# Fitting a nanobody to a plasmid stabilization protein

The site on this Alteromonadales plasmid stabilization system protein posed a mixed chemical problem. Its helices displayed hydrophobic side chains among acidic ones, so a binder had to cover greasy surface without stranding charges away from water. All structures and binding outcomes here were computed predictions, not measurements.

Target: MAKYKLSPDAADDIERLFLFGIDRFGVNQATKYLSGLEIRLDQIAHTPATYPKVSHIRPGYRRSVYGVHTIYFRTIESCNQIEISRVIGREHLEDL

Starting nanobody: EVQLLESGGGEVQPGGSLRLSCAASGFTFSSYYMSWYRQAPGKQREWVSTIVRTGRASYAESVKGRFTISRDNAKNTLYLQMSSLRAEDTAVYYCAREGLNLFSDDPGDDEYVWGQGTLVTVKP

Numbering ran sequentially along each chain, not by an antibody scheme. Initially, the binder's CDR2 loop faced target Glu15 through Asp23, while CDR3 reached target Leu6, Ile14 and Leu34. Each trial modified the best design so far, the parent, and its swaps were dropped unless stated otherwise.

## Trial 1

The swap was alanine 57 to glutamate, at a CDR2 position that grazed target Leu19. Relative to the parent, it was predicted to disfavor complex formation. Glu57 found no steady partner, and binder Asp110 came near like-charged target Glu38. Extra negative charge may have suited this acidic surface poorly.

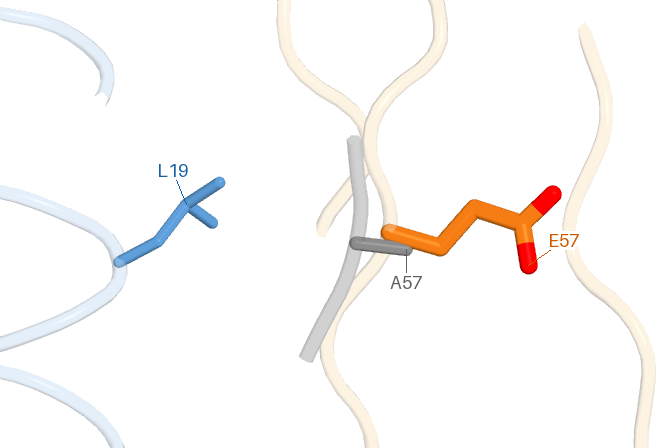
Alanine 57 to glutamate near target Leu19, with the old side chain gray, the new orange and the target blue. The close-ups each come from a single predicted structure, whose polar contacts are dashed; a bond that most other predictions lack is treated as absent in the text.

## Trial 2

This trial combined valine 52 to phenylalanine, threonine 54 to glutamine, serine 58 to threonine and asparagine 101 to tyrosine. The first three had covered target Glu15, Leu19, Ile22 and Asp23; the last had brushed Glu38. Predicted binding went down sharply. No reliable pose emerged, perhaps because larger side chains crowded CDR2.

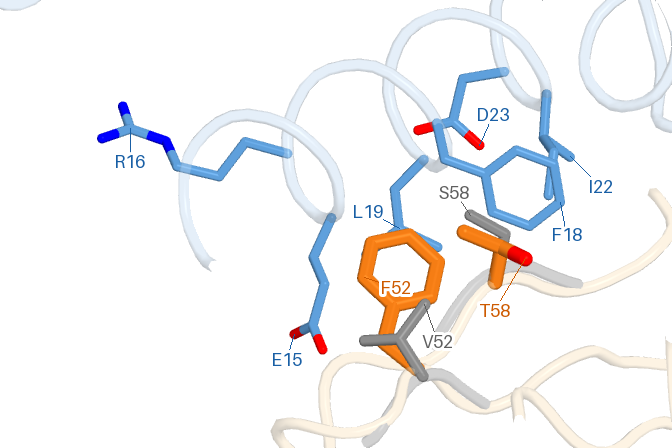
Valine 52 to phenylalanine and serine 58 to threonine, overlaid on the parent's pose near target Glu15, Leu19 and Asp23.

## Trial 3

Proline 107 to alanine altered a CDR3 residue with no lasting target contact. The computed effect on binding was essentially null. Alanine made no contact either, and the loop apparently did not need proline's rigidity.

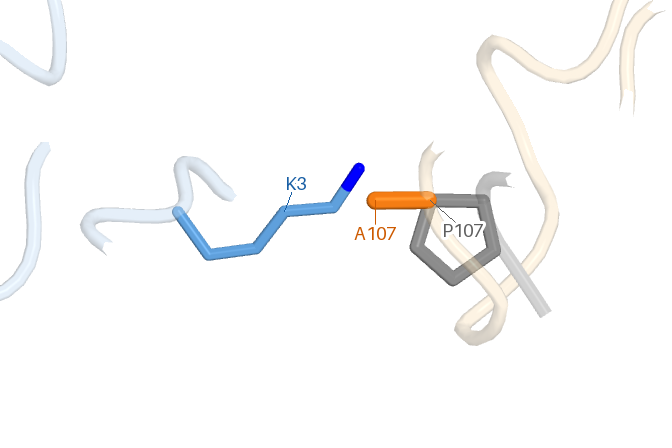
Proline 107 to alanine, with target Lys3.

## Trial 4

The swaps were arginine 53 to histidine, serine 58 to asparagine, leucine 102 to tyrosine and aspartate 105 to glycine. The old residues' target partners included Glu15, Asp23, Leu34 and, marginally, Lys3, respectively. When these swaps entered the parent, predicted binding declined steeply. The binder could not be placed confidently; losing arginine's salt bridge may have contributed.

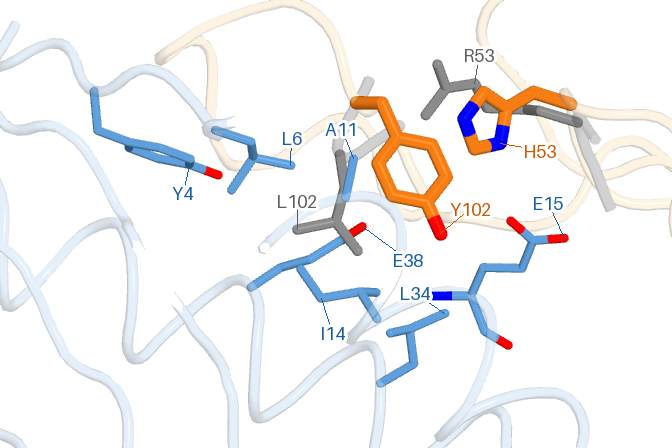
Leucine 102 to tyrosine and arginine 53 to histidine, with target Glu15, Leu34 and Glu38.

## Trial 5

Threonine 50 to tryptophan enlarged a residue resting against target Ile22. This binder was expected to bind far less avidly than the parent. Its pose was uncertain, possibly because the bulky indole ring had no room.

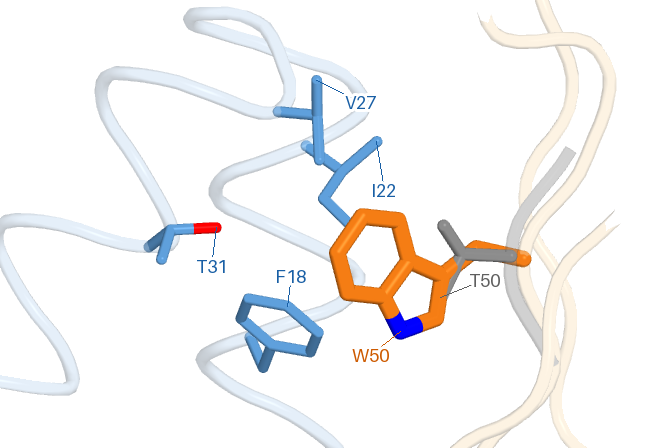
Threonine 50 to tryptophan, near target Phe18, Ile22 and Val27.

## Trial 6

Arginine 53 to tryptophan came with leucine 100 to arginine, leucine 102 to tryptophan and phenylalanine 103 to glutamate. Arg53 had paired with target Glu15, and the others had covered target Phe18, Leu34 and Leu6. The variant ended up a much weaker predicted binder, with no dependable pose. Removing a salt bridge while charging a hydrophobic loop was a plausible cause.

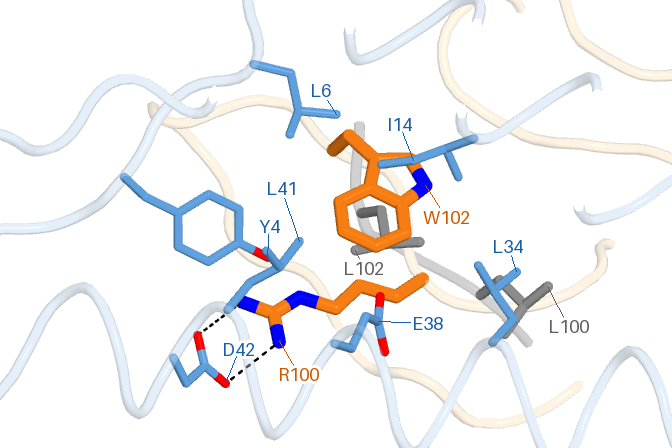
Leucine 102 to tryptophan and leucine 100 to arginine, near target Ile14, Leu34 and Glu38.

## Trial 7

Serine 58 to asparagine replaced a residue that touched target Ile22 and hydrogen-bonded to target Asp23. In the model, it disfavored complex formation. Asn58 kept the packing but lost the bond, and binder Thr50 lost contact with Ile22, suggesting that the short hydroxyl fitted better than an amide.

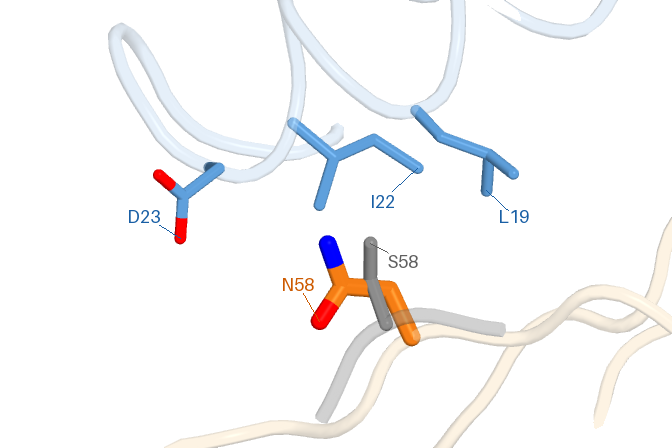
Serine 58 to asparagine, beside target Leu19, Ile22 and Asp23.

## Trial 8

Asparagine 101 to arginine lengthened a residue that skimmed target Glu38. Predicted binding stayed put. Arg101 formed a backbone hydrogen bond to target Glu38 and a salt bridge with target Asp42, while binder Leu100 left target Thr31. The cost of desolvating the charges may have offset their attraction.

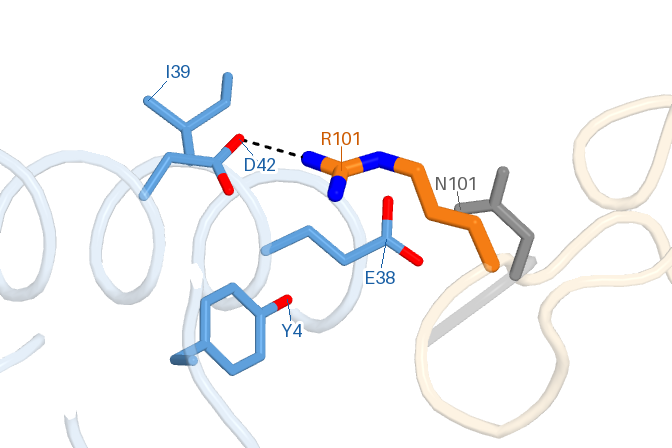
Asparagine 101 to arginine, near target Glu38 and Asp42.

## Trial 9

Leucine 100 to arginine replaced a side chain lying against target Phe18, Thr31 and Leu34. The computed effect on binding was about neutral. Arg100 leaned on target Glu38 instead, so leucine's contacts were apparently replaceable.

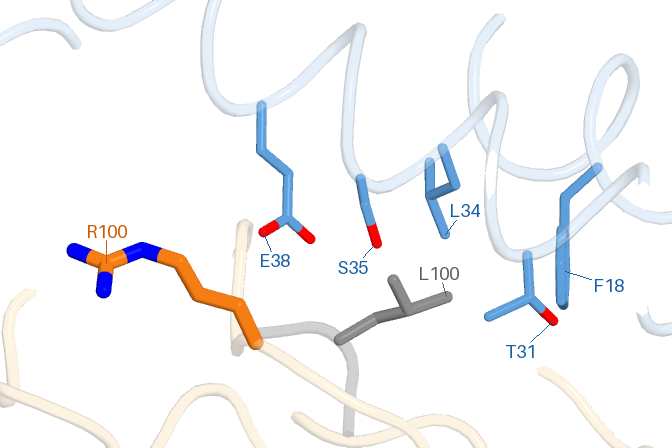
Leucine 100 to arginine, among target Phe18, Leu34 and Glu38.

## Trial 10

Leucine 102 to phenylalanine changed a CDR3 residue touching target Leu34 and Glu38. Predicted binding improved, and this variant became the parent. Phe102 kept both contacts and added target Ile14, Leu37 and Leu41, although binder Phe103 gave up Ile14. The ring probably filled a hydrophobic pocket between the helices more completely.

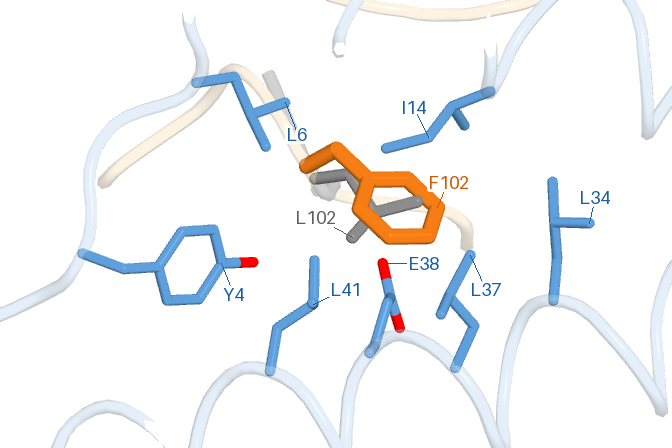
Leucine 102 to phenylalanine, among target Ile14, Leu34, Leu37 and Leu41.

## Trial 11

The swaps were tyrosine 33 to phenylalanine, threonine 50 to methionine, phenylalanine 102 to tyrosine and phenylalanine 103 to glycine. On the target, the originals had touched Glu15 and Phe18, Ile22, the pocket, and Leu6 and Ala11, respectively. The variant was expected to bind far less avidly. Tyr102 reached only target Leu6 and Ile14, and Gly103 made backbone hydrogen bonds to target Lys3 and Tyr4. Lost hydrophobic burial likely outweighed those bonds.

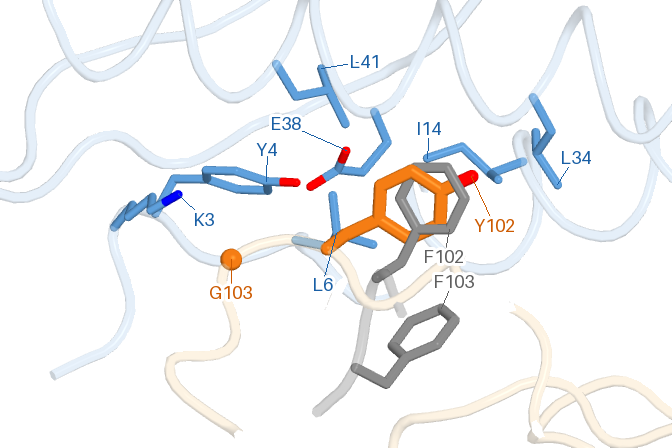
Phenylalanine 102 to tyrosine and phenylalanine 103 to glycine, near target Tyr4, Leu6 and Ile14.

## Trial 12

Arginine 53 to glycine removed a side chain salt-bridged to target Glu15. The result was a weaker predicted binder. The backbones of binder Gly53 and Thr54 hydrogen-bonded to that glutamate, but apparently could not replace the charge pairing.

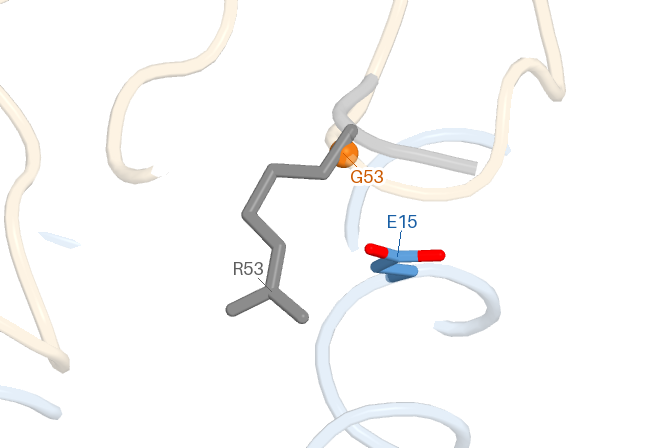
Arginine 53 to glycine, beside target Glu15.

## Trial 13

Serine 58 to asparagine joined glycine 99 to asparagine, asparagine 101 to alanine and phenylalanine 103 to tyrosine. Ser58 had bonded to target Asp23, the middle pair had bordered target Glu38, and Phe103 had covered target Leu6 and Ala11. Together, the swaps were predicted to strongly disfavor complex formation. Asn58 kept its bond this time, but Ala101 lost a backbone bond to Glu38 and Tyr103 lost Ala11, tentatively implicating CDR3.

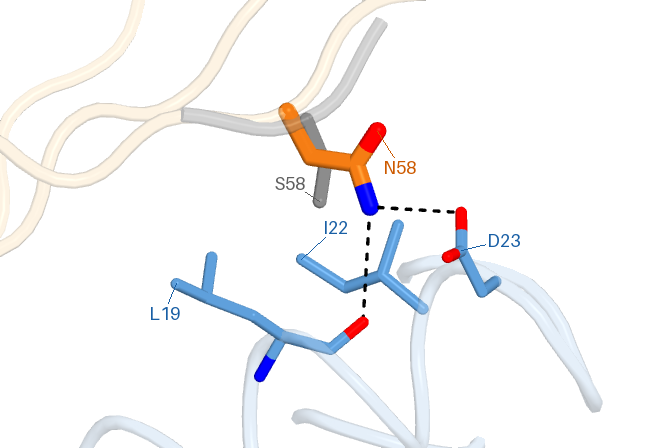
Serine 58 to asparagine, with target Leu19, Ile22 and Asp23.

## Trial 14

This trial combined tyrosine 33 to phenylalanine, threonine 54 to serine, asparagine 101 to lysine and aspartate 106 to glutamate. Tyr33, in CDR1, had touched target Glu15 and Phe18; Thr54 and Asn101 had hydrogen-bonded to target Glu15 and Glu38, respectively; Asp106 had no steady partner. Predicted binding went up, and all four swaps passed into the new parent.

Ser54 added a backbone bond to target Glu15, Lys101 paired with target Asp42, and unchanged binder Asp105 paired with target Lys3. These polar contacts may have helped collectively, but no swap was isolated, and a similar Asp42 bridge had brought no gain in trial 8.

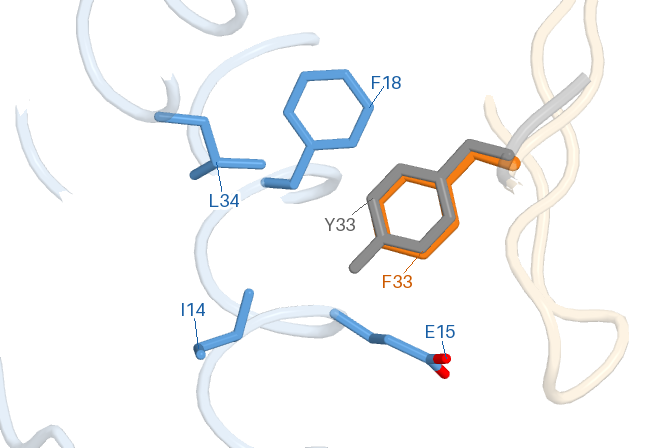
Tyrosine 33 to phenylalanine, beside target Glu15 and Phe18.

## Trial 15

The swaps were serine 54 to histidine, lysine 101 to tyrosine, phenylalanine 102 to leucine and phenylalanine 103 to lysine. The first two residues had engaged target Glu15, Glu38 and Asp42, and the rings had covered the pocket and target Leu6. The computed effect was strongly unfavorable. The pose shifted and all four positions largely disengaged, probably because polar and hydrophobic anchors went together.

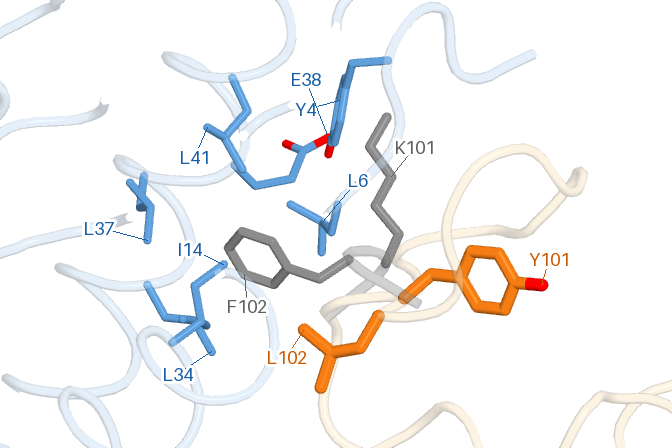
Phenylalanine 102 to leucine and lysine 101 to tyrosine, near target Leu6, Leu34 and Glu38.

## Trial 16

Arginine 53 to glutamate reversed a charge paired with target Glu15. Predicted binding declined sharply. The backbone hydrogen bond survived, but two carboxylates now sat close together. Their repulsion would explain a larger penalty than glycine had incurred.

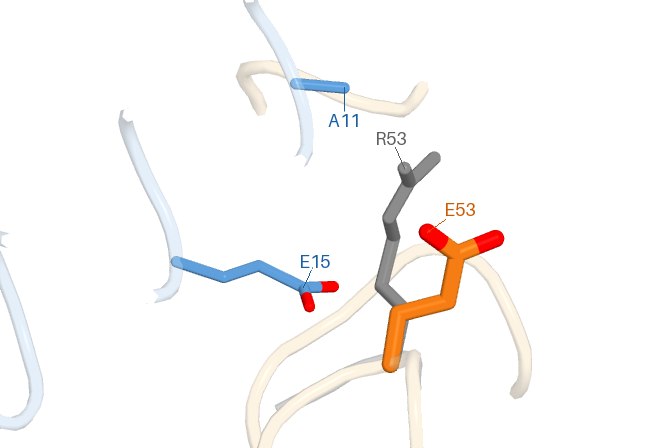
Arginine 53 to glutamate, near target Ala11 and Glu15.

## Trial 17

Arginine 53 to lysine accompanied phenylalanine 102 to serine, phenylalanine 103 to valine and tyrosine 112 to phenylalanine. Their target contacts had included Glu15, the pocket, Leu6 and, faintly, Thr31. This binder was expected to bind less avidly than the parent. Ser102 and Val103 made almost no contact, and the salt bridges to target Glu15 and Lys3 disappeared; either kind of loss could have mattered.

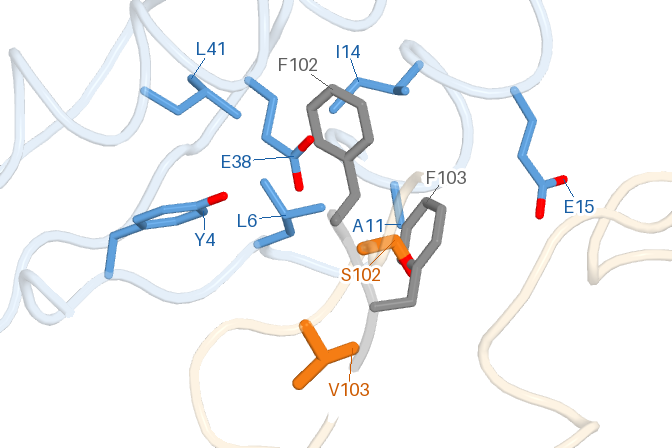
Phenylalanine 102 to serine and phenylalanine 103 to valine, near target Leu6, Ile14 and Leu41.

## Trial 18

Glutamate 98 to glycine changed a CDR3 residue without a steady target partner. The variant ended up a weaker predicted binder. Gly98 had no partner either, so its contacts offered no explanation. Binder Asp105 lost its bridge to target Lys3, perhaps reflecting a looser loop.

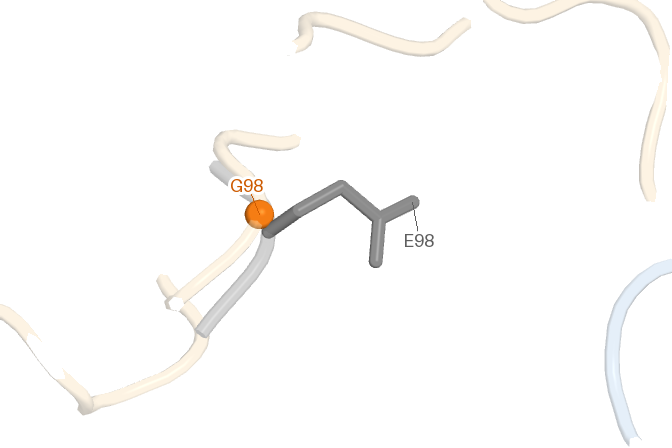
Glutamate 98 to glycine, with no target residue close enough to draw.

## Trial 19

The swaps were arginine 53 to asparagine, arginine 56 to valine, serine 58 to methionine and aspartate 105 to glutamine. The originals' target partners had included Glu15, Leu19, Asp23 and Lys3, respectively. Relative to the parent, the set was predicted to strongly disfavor complex formation. Met58 lay against target Leu19, Ile22 and Asp23, and Gln105 bonded to the backbone of target Tyr4. These contacts apparently could not repay the lost salt bridges and serine hydrogen bond.

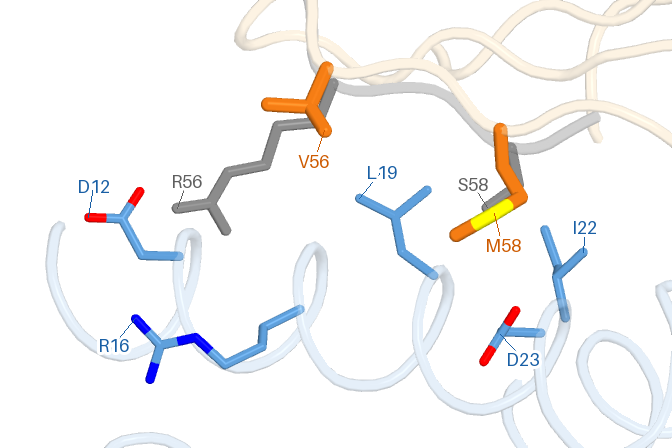
Serine 58 to methionine and arginine 56 to valine, near target Arg16, Leu19 and Asp23.

## The resulting design and what the target wanted

The best design came from trial 14 and was predicted to bind far better than the start, with a confidently modelled interface. It carried the new residues Phe33, Ser54, Lys101, Phe102 and Glu106.

Final nanobody: EVQLLESGGGEVQPGGSLRLSCAASGFTFSSYFMSWYRQAPGKQREWVSTIVRSGRASYAESVKGRFTISRDNAKNTLYLQMSSLRAEDTAVYYCAREGLKFFSDEPGDDEYVWGQGTLVTVKP

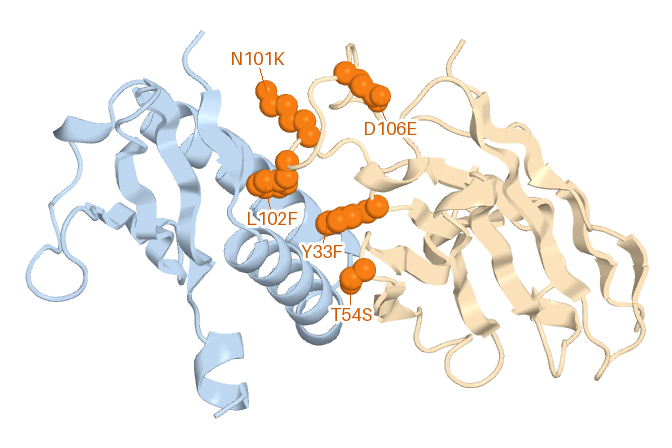
The final complex, with the target pale blue, the binder pale orange and side chains differing from the start as orange spheres.

The predictions favored a hydrophobic CDR3 anchor: binder Phe102 among target Ile14, Leu34, Leu37 and Leu41, with binder Phe103 alongside on target Leu6 and Ala11. In CDR2, they favored positive Arg53 against target Glu15 and the small hydroxyl of Ser58 against target Asp23. Binder Phe33, Trp47 and Val52 supplied further packing, and Ser54, Lys101 and Asp105 supplied polar contacts, though their individual worth was not established.

Binder positions 100, 101 and 107 tolerated the single swaps tried. The predictions argued against tryptophan at 50, acid at 53 or 57, glycine at 98, and combinations that stripped the aromatic rings from 102 and 103.